The target was a DNA-binding transcriptional regulator of the MarR family from Alcaligenaceae, and the binder was a small helical protein of 63 residues. The site posed a mixed chemical problem. Exposed nonpolar side chains offered a grip to a binder that could bury them, but arginines, a lysine and a glutamate lay among them, and a flexible, proline-containing stretch ran along one edge. A binder therefore had to cover greasy surface without stranding charge, its own or the target's. The structures were predicted, not measured, and so was every effect on binding, each being judged from how a structure prediction model rated the modelled interface. Whether any of these proteins binds in reality is unknown.

Target sequence: MNKPTSSKPTPGKIATQPSEDSVGYQLSATYRVLNRALQAQVARLDVPAGTWIFLRTIWEEDGLTQREVGRRVGIMEAAAGSALNKLESRGLIRRVRNADDRRKINIYLTERGRALGHELMPKADELTARMVEGFEHFEVAQLCNYLMRVRRNLRAVESAAGIKSEDTENTIDS
Starting binder sequence: MSDYEKWKNDLYESMDKFEEAVKAGDKSAAKAALVDFELENGPIALQFFIWRFGPDAVKEVLE

Folding the sequences together gives this model.
């Protein structure tokens, strides 16, 4: 009574089994350590866990949509939405419906968010510099290049699998 | 427990929540399991869920 599994296409290049020496684990572990390291430096500040990169992104450019914030950070829009909800609940950002296109909602720092950003950004800059301490300049450049290539490959895999935000299809988000 | 083991336990716990939510027909809870893991552990999270559940199951939850 064996039910033959039809010969399915291998998932191709999109799946990586978790293992300690895999690129996938290394990417995830590095992201996790970076988030925790910055969170520890700002523990006395009212910055929700995992949200510092979103504050940095909005600090660099106010008025982005949630989708644009997600793209800048490099995570799915739903995860960006979750992080933005945490920031909004702390009074650090505000959502403003676009006057010219009421389907768009733009993200702005509040005065409190800007003040907190002034404290957070130097700590983030220092951590970034310490992260590559001991690297030669060409090693940092090559690491960045490898990471960009990995990201590009993963985006292509996600697109080929049909996993993309329906928000590119003009879904209205309330 | 090593950093890898802690990370792996967190990943599989999130995957178990995702699977249980899908079985219960709770797309919101399934989406939250993936979203919460990605927020802390980075965008590669999506690839691990695709590896475990296949692209169709993940796409259905995200839609």
């Amino acid at each position: 009574m064996n039910k033959p599994t039809s010969s399915k296409p291998t998932p191709g290049k999109i799946a990586t089994q978790p293992s300690e020496d895999s690129v996938g684990y290394q990417l995830s572990a590095t992201y996790r350590v970076l988030n925790r390291a910055l969170q520890a430096q700002v523990a006395r500040l009212d910055v929700p866990a995992g949200t510092w990169i979103f504050l940095r992104t909005i600090w660099e450019e106010d008025g982005l949509t949630q989708r644009e914030v997600g793209r800048r950070v490099g995570i799915m829009e739903a995860a960006a939405g979750s992080a933005l909800n945490k920031l909004e609940s702390r009074g650090l950002i505000r959502r403003v419906r676009n006057a010219d296109d009421r389907r768009k909602i733009n993200i702005y720092l509040t005065e409190r968010g800007r003040a907190l950003g002034h404290e957070l950004m130097p700590k983030a800059d220092e951590l970034t510099a310490r992260m590559v301490e001991g690297f030669e300049h060409f090693e940092v450049a090559q690491l960045c290049n490898y990471l960009m290539r990995v990201r590009r490959n993963l985006r292509a895999v996600e697109s080929a699998a049909g996993i993309k935000s329906e928000d590119t299809e003009n879904t209205i988000d309330s | 427990m090593s950093d890898y083991e802690k990370w792996k336990n967190d990943l599989y716990e999130s995957m178990d929540k995702f699977e249980e939510a899908v079985k219960a027909g709770d797309k919101s809870a399934a989406k939250a399991a993936l979203v919460d893991f990605e927020l802390e552990n980075g965008p590669i999270a999506l690839q691990f869920f695709i590896w475990r559940f296949g692209p169709d199951a993940v796409k259905e939850v995200l839609e």

In the starting model, helix 1 of the binder lay against the target's Pro18 to Arg32 region. Helix 2 crossed Phe54, Met76 and Ala79, and helix 3 ran between the Leu27 surface and the target's late helix around Leu154 and Glu158. Substitutions were made one at a time in the parent sequence, which was replaced only when a mutant ranked higher by computed binding.

The first substitution was asparagine 41 to tryptophan, on helix 2. Asn41 made a backbone hydrogen bond to the target's Ser28, and its side chain hydrogen-bonded to Arg32. Computed binding went down, and the parent sequence was kept. Trp41 retained the backbone bond and packed against Ser28 and Arg32, but the polar side-chain bond to Arg32 was gone, and the binder's Asp10 lost its salt bridge with the same arginine. A bulky aromatic probably replaced a small polar partner poorly here.

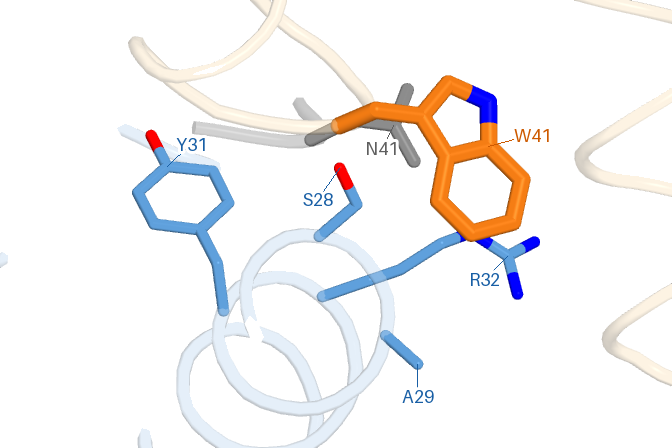
Asparagine 41 to tryptophan, shown with target residues Ser28, Ala29, Tyr31 and Arg32; the old side chain is gray, the new one orange and the target blue. In every panel, a dashed line is a polar contact in that particular model; the text counts only contacts that most of the models share.

Isoleucine 44 to phenylalanine came next, on helix 3, where Ile44 packed against the target's Gly24, Leu27, Ser28 and Leu154. This mutant ranked far lower in predicted binding, so Ile44 stayed. Phe44 still met Leu27 and Leu154 and reached Arg151, but it no longer packed against Gly24 or Ser28. Contacts made by Leu34 and Leu46 elsewhere in the binder were also lost. The larger ring was probably too big for the space that the isoleucine had filled.

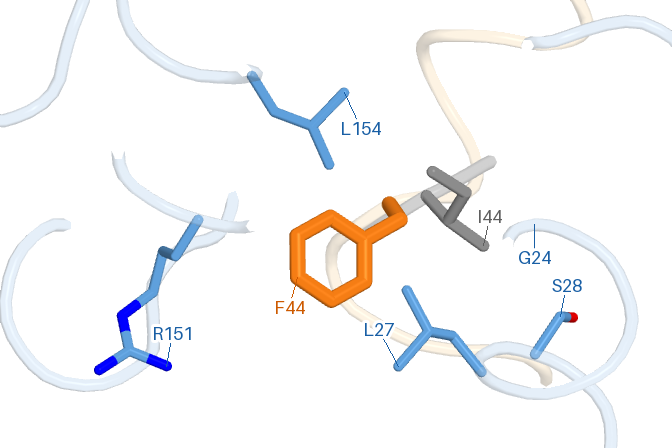
Isoleucine 44 to phenylalanine, with target residues Gly24, Leu27, Ser28, Arg151 and Leu154.

On helix 2, leucine 39 was changed to phenylalanine. Leu39 had packed against the target's Phe54. The mutant fell below the parent sequence in computed binding and was not carried forward. Phe39 packed against Gly50 instead of Phe54, and the neighboring Glu40 lost its backbone hydrogen bond to the target's Asn35. The extra size seems to have moved the side chain off its nonpolar partner without finding an equally good one.

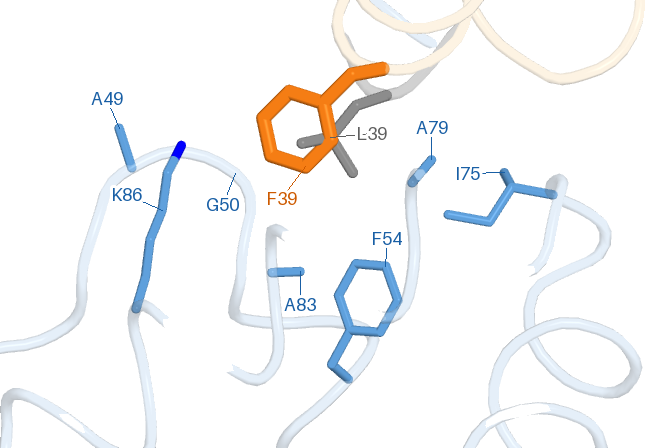
Leucine 39 to phenylalanine, with target residues Ala49, Gly50, Phe54, Ile75, Ala79, Ala83 and Lys86.

Position 41 was then revisited in the same parent, with asparagine 41 to tyrosine. The asparagine again stood to give up its side-chain bond to Arg32 and its backbone bond to Ser28. Predicted binding was lower once more, and Asn41 remained. Tyr41 packed against Arg32 but made neither hydrogen bond, although Glu40 gained a salt bridge with Arg32. As with tryptophan, stacking bulk against the arginine did not appear to make up for the lost polar contact.

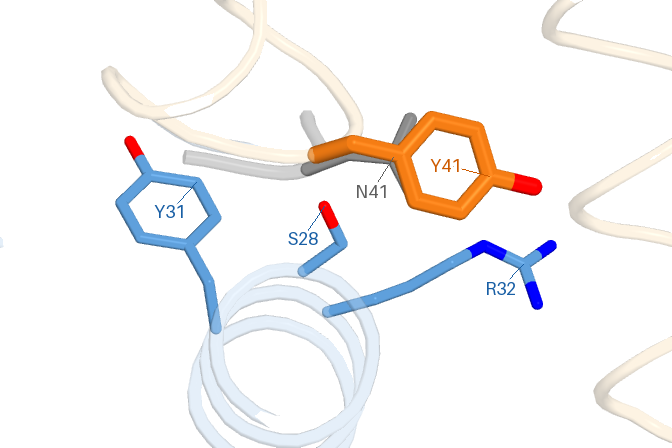
Asparagine 41 to tyrosine, with target residues Ser28, Tyr31 and Arg32.

Leucine 34 to lysine altered another helix 2 residue, one whose side chain packed against the target's Met76. The drop in computed binding was large, and the parent sequence was retained. The model gave no reliable placement for Lys34, so its new contacts cannot be read. A plausible reason is that a charged side chain was a poor substitute for a nonpolar one beside methionine.

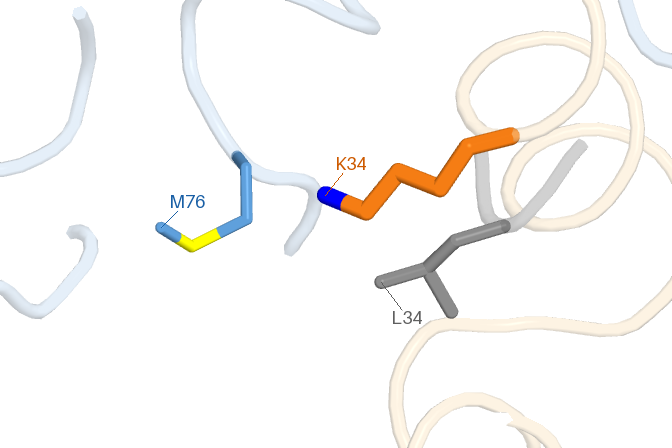
Leucine 34 to lysine, with target residue Met76.

Glutamate 38 to aspartate shortened an acidic side chain on helix 2. Glu38 had packed against the target's Ile75 and Met76, and its side chain had hydrogen-bonded to the backbone of Met76. The mutant ranked lower by computed binding, leaving Glu38 in place. Asp38 still packed against both residues, but the hydrogen bond had disappeared. The shorter side chain thus kept its negative charge in largely nonpolar surroundings without the bond that had helped to satisfy it, which may account for the decline.

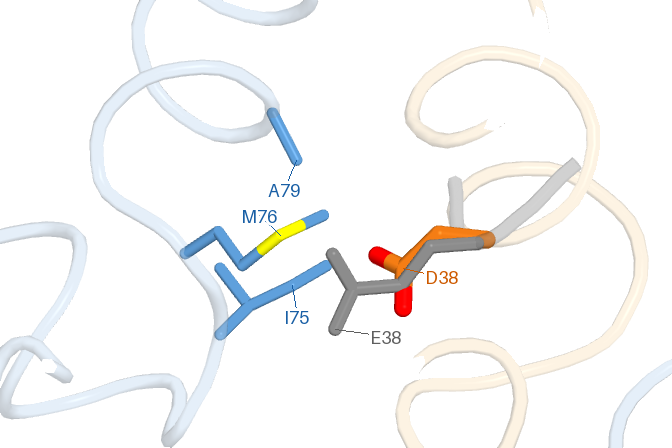
Glutamate 38 to aspartate, with target residues Ile75, Met76 and Ala79.

Leucine 34 was next replaced by proline, again putting the packing against Met76 at stake. Predicted binding fell steeply, and Leu34 was kept. Pro34 made only marginal contact with Met76, while Leu46 lost its packing on the target's Glu158 and Ile163, and Gln47 lost its packing on Leu154. Proline is smaller than leucine and tends to disrupt helices, so the damage may have spread beyond the one side chain.

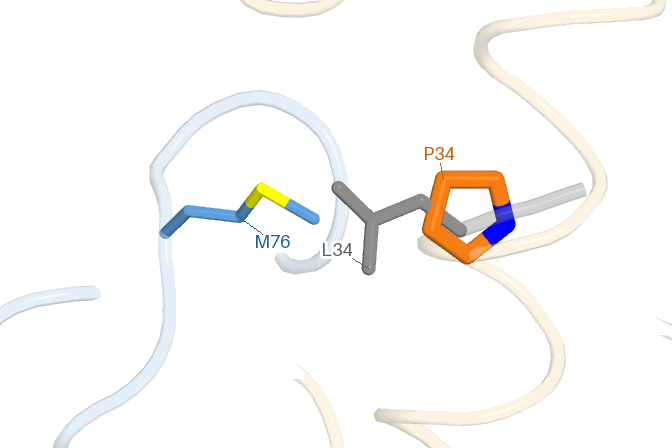
Leucine 34 to proline, with target residue Met76.

Tyrosine 4 to methionine changed the start of helix 1. Tyr4 had packed against the target's Ser19, Glu20 and Tyr25, and its backbone had hydrogen-bonded to Tyr25. In computed binding the mutant ranked below the parent sequence, which was left unchanged. Met4 kept all three packing contacts and added Pro18, yet the backbone hydrogen bond was lost, as was Leu11's packing on Pro18. More side-chain contact did not mean a better interface; the loss of the aromatic ring and of the hydrogen bond may both have mattered.

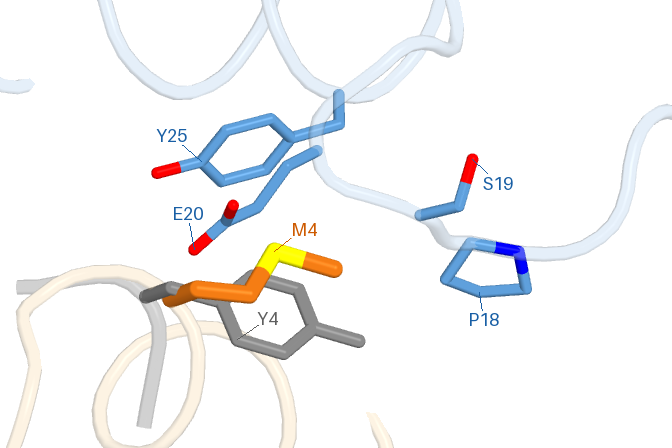
Tyrosine 4 to methionine, with target residues Pro18, Ser19, Glu20 and Tyr25.

Glutamate 38 to serine returned to the helix 2 position facing Ile75 and Met76, replacing the acid with a small, uncharged residue. Computed binding went up, and this mutant became the new parent sequence. Ser38 made only faint contact with Tyr31, Ile75 and Met76 and did not recover the hydrogen bond to Met76. Elsewhere, the binder's Trp7 now packed against Arg32 as well. Since that hydrogen bond was missing here too, it cannot have been essential; removing a negative charge from a mostly nonpolar patch is the likelier benefit.

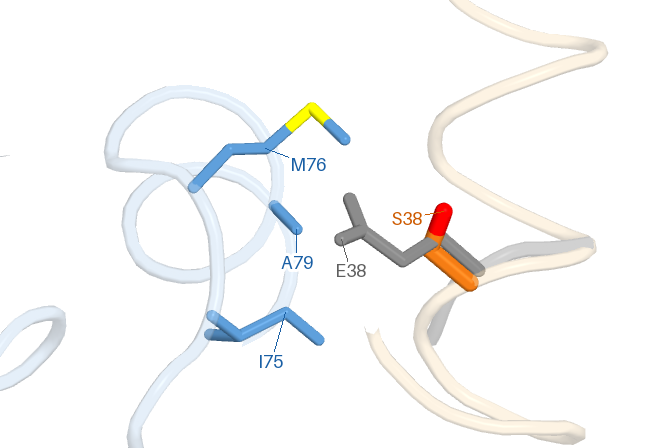
Glutamate 38 to serine, with target residues Ile75, Met76 and Ala79.

With Ser38 in place, asparagine 9 on helix 1 was changed to glutamine. Asn9 had no steady contact with the target. The mutant ranked about level with its parent in predicted binding and was not adopted. Gln9 made no steady contact either, which fits a position at the margin of the interface, where one polar side chain could stand in for another.

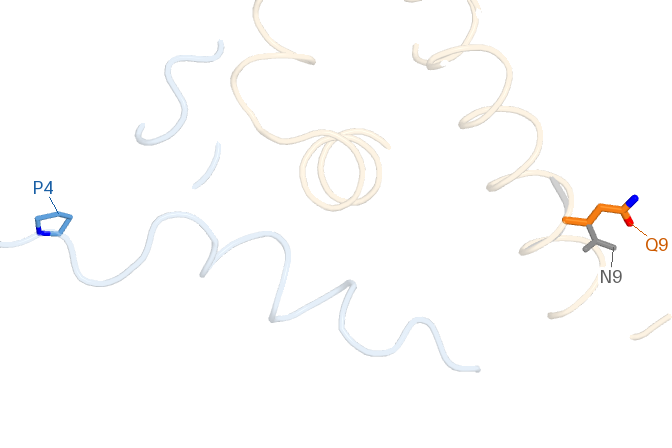
Asparagine 9 to glutamine, with target residue Pro4.

Leucine 11 to lysine affected the face of helix 1 that met the proline-containing stretch, where Leu11 packed against Pro18. This mutant ranked far lower by computed binding, and the leucine was retained. Lys11 only grazed Gln17 and Pro18. Trp7 lost its packing on Arg32, and Trp51 lost its packing on Pro18. A charged side chain probably could not supply the nonpolar contact that leucine had given.

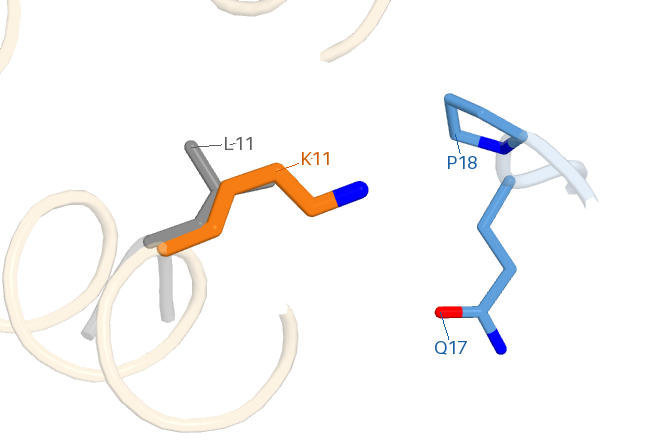
Leucine 11 to lysine, with target residues Gln17 and Pro18.

Asparagine 9 to valine put a nonpolar residue where Asn9 had made no steady contact. Computed binding was essentially unchanged, and the parent sequence stood. Val9 also found no steady partner on the target. Together with the glutamine result, this suggests that the position had little influence on the interface, whether its side chain was polar or not.

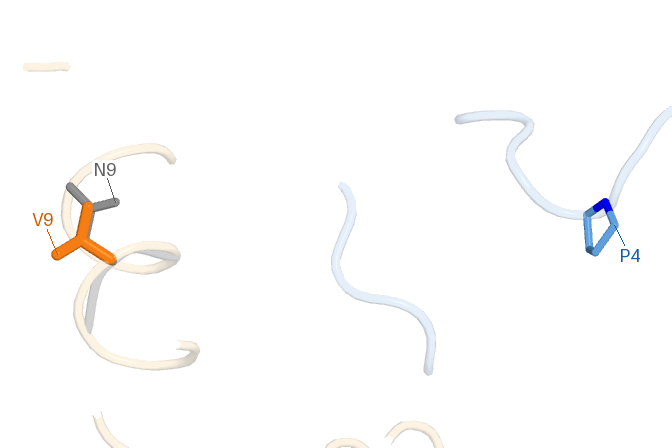
Asparagine 9 to valine, with target residue Pro4.

Tryptophan 7 to phenylalanine altered a central residue of helix 1. In the current parent, Trp7 packed against the target's Pro18, Tyr25, Ser28 and Arg32, and its side chain hydrogen-bonded to Ser28. Predicted binding dropped sharply, so Trp7 was kept. No dependable position was modelled for Phe7, and its contacts are therefore unknown. Phenylalanine is aromatic but smaller, and it cannot form a side-chain hydrogen bond as tryptophan can; aromatic character alone was apparently not enough.

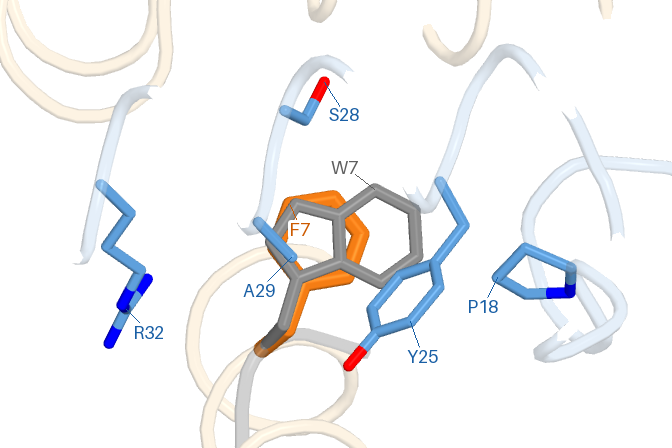
Tryptophan 7 to phenylalanine, with target residues Pro18, Tyr25, Ser28, Ala29 and Arg32.

Isoleucine 50 to valine was a conservative substitution on helix 3, where Ile50 packed against the target's Ile163. Even so, the mutant ranked far lower in computed binding, and Ile50 remained. Val50 packed against Ala15 and no longer against Ile163, while packing by Trp7, Leu34 and Val35 was also lost at separate points. The shorter side chain may have left Ile163 poorly covered, although so small a change does not obviously explain so large an effect.

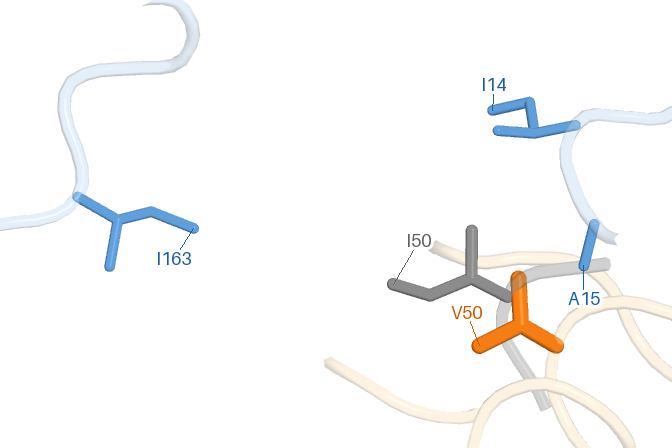
Isoleucine 50 to valine, with target residues Ile14, Ala15 and Ile163.

A second substitution at position 7, tryptophan 7 to asparagine, removed the aromatic ring altogether. The same packing on Pro18, Tyr25, Ser28 and Arg32 was at stake, along with the hydrogen bond to Ser28. Computed binding was again much lower, and the parent sequence did not change. Asn7 made only weak contact with Tyr25, Ala29 and Arg32, and Glu40 lost both its backbone bond to Asn35 and its salt bridge with Arg36. A small polar side chain probably could not cover the surface that tryptophan had buried.

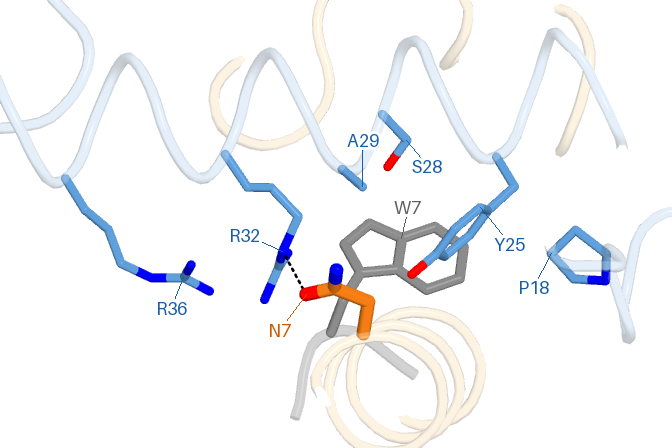
Tryptophan 7 to asparagine, with target residues Pro18, Tyr25, Ser28, Ala29, Arg32 and Arg36.

Serine 38 to leucine tested a larger, nonpolar side chain at the position that had only faintly touched Tyr31, Ile75 and Met76. The mutant ranked far below its parent in predicted binding, and Ser38 was retained. Leu38 did pack against Met76, but Leu34 lost its own packing there, Val35 lost Ala78, and Trp7 lost Arg32. The likeliest reading is that the added bulk crowded out neighbors that were already well placed.

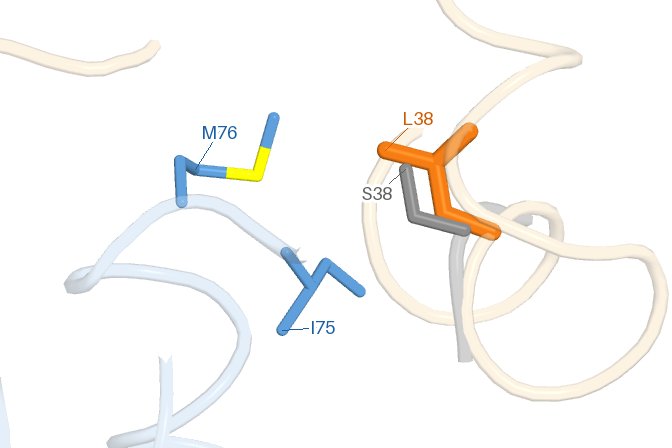
Serine 38 to leucine, with target residues Ile75 and Met76.

Phenylalanine 48 to glutamate introduced a negative charge on helix 3, where Phe48 packed against the target's Pro18 and Gly24. Computed binding fell by a wide margin, and the phenylalanine stayed. Glu48 still touched Pro18 but not Gly24, and contacts by Tyr4, Trp7 and Leu34 were lost as well. Exchanging a nonpolar aromatic ring for an acid was probably costly at this buried contact.

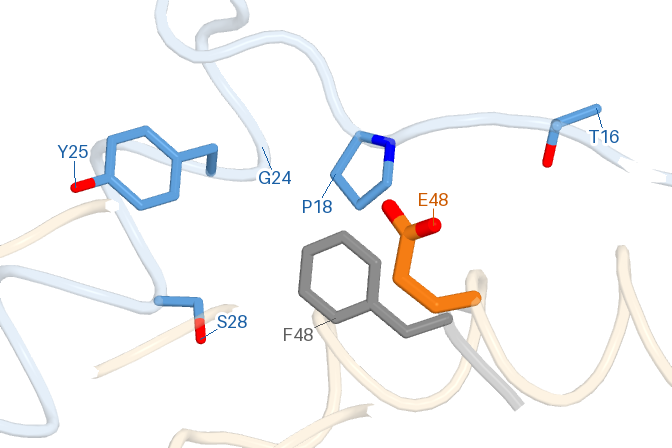
Phenylalanine 48 to glutamate, with target residues Thr16, Pro18, Gly24, Tyr25 and Ser28.

Tyrosine 12 to asparagine lay on helix 1, near the flexible edge of the site, and Tyr12 had made no steady contact with the target. Predicted binding rose, and the mutant replaced its parent, carrying both Ser38 and Asn12 forward. Asn12 itself just touched Gln17. Phe48 gained packing on Ser28 and Arg52 gained packing on Thr16, while Leu11 lost its packing on Pro18. The smaller polar residue may have suited this exposed edge better, but the contacts do not firmly explain the gain.

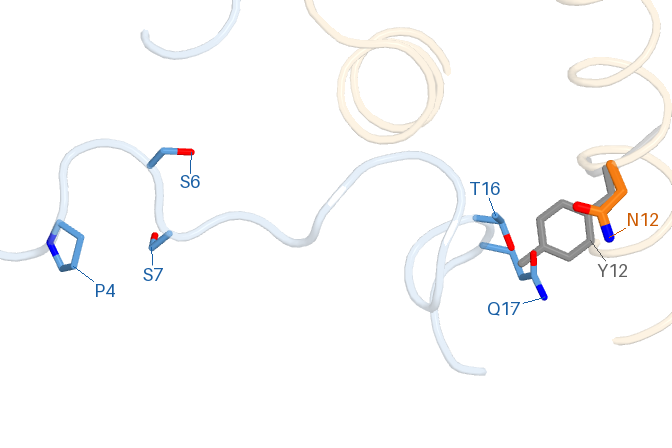
Tyrosine 12 to asparagine, with target residues Pro4, Ser6, Ser7, Thr16 and Gln17.

Glutamine 47 to phenylalanine was made in this newest parent. On helix 3, Gln47 packed against the target's Leu154, and its side chain hydrogen-bonded to the backbone of Leu154 and to Glu158. The mutant ranked about the same as its parent by computed binding and was not carried forward. Phe47 packed against Leu154, Val157 and Glu158 but made neither hydrogen bond. Broader nonpolar contact seems to have roughly balanced the lost polar ones.

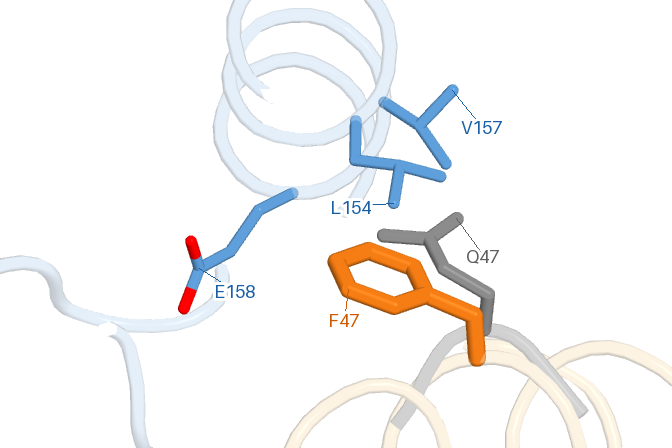
Glutamine 47 to phenylalanine, with target residues Leu154, Val157 and Glu158.

The best design was therefore the starting sequence with two substitutions, glutamate 38 to serine and tyrosine 12 to asparagine. It ranked higher than the starting design in computed binding, and its interface was predicted with confidence.

Final binder sequence: MSDYEKWKNDLNESMDKFEEAVKAGDKSAAKAALVDFSLENGPIALQFFIWRFGPDAVKEVLE

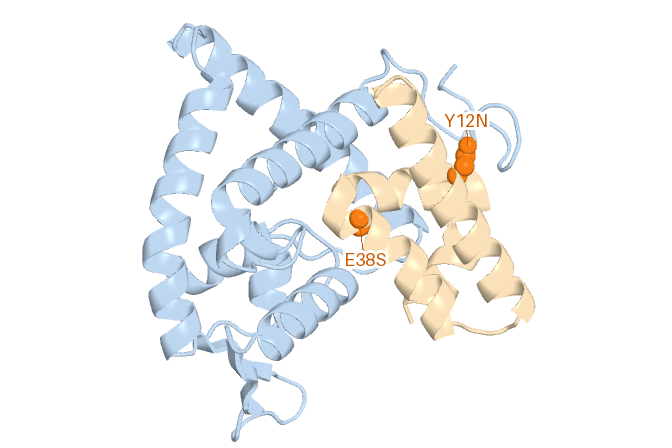
The whole final complex, with the target in pale blue, the binder in pale orange and the substituted side chains, Asn12 and Ser38, as orange spheres.

Taken together, the predictions favored a binder that met this target with well-fitted nonpolar side chains and a few precisely placed polar ones. On helix 1, position 7 called for tryptophan, which covered Pro18, Tyr25 and Ser28 and also hydrogen-bonded to Ser28; neither a smaller aromatic nor a small polar residue sufficed. Tyrosine was preferred to methionine at position 4, and leucine to lysine at position 11, beside the proline-containing stretch.

On helix 2, leucine was favored at position 34 against Met76, where both lysine and proline were strongly disfavored, and at position 39 against Phe54, where phenylalanine was too large a change. Position 41 favored asparagine, whose side chain bonded to Arg32, over either bulky aromatic tried there. Position 38 favored a small, uncharged serine over glutamate, aspartate and leucine, so neither acidity nor added nonpolar bulk was an advantage beside Ile75 and Met76.

On helix 3, isoleucine was preferred at positions 44 and 50, where modest changes in size, upward in one case and downward in the other, carried large predicted penalties. Position 48 favored phenylalanine over an acid. Position 47 was more tolerant, accepting either hydrogen bonding or aromatic packing against the target's late helix. Position 9 mattered little, and asparagine was favored over tyrosine at position 12, for reasons that remain uncertain.

The predictions thus advise against placing charge on the nonpolar contacts, against enlarging side chains that already fit, and against counting contacts as a guide in themselves. Methionine 4 and leucine 38 both gained packing of their own and still ranked lower, whereas serine 38 touched the target less than glutamate had and ranked higher. Other residues in the final interface, including Asp10 facing Arg32, Glu40 facing Arg36 and Pro43 against Tyr31, were never varied, so their importance can only be supposed from the contacts they made in the model.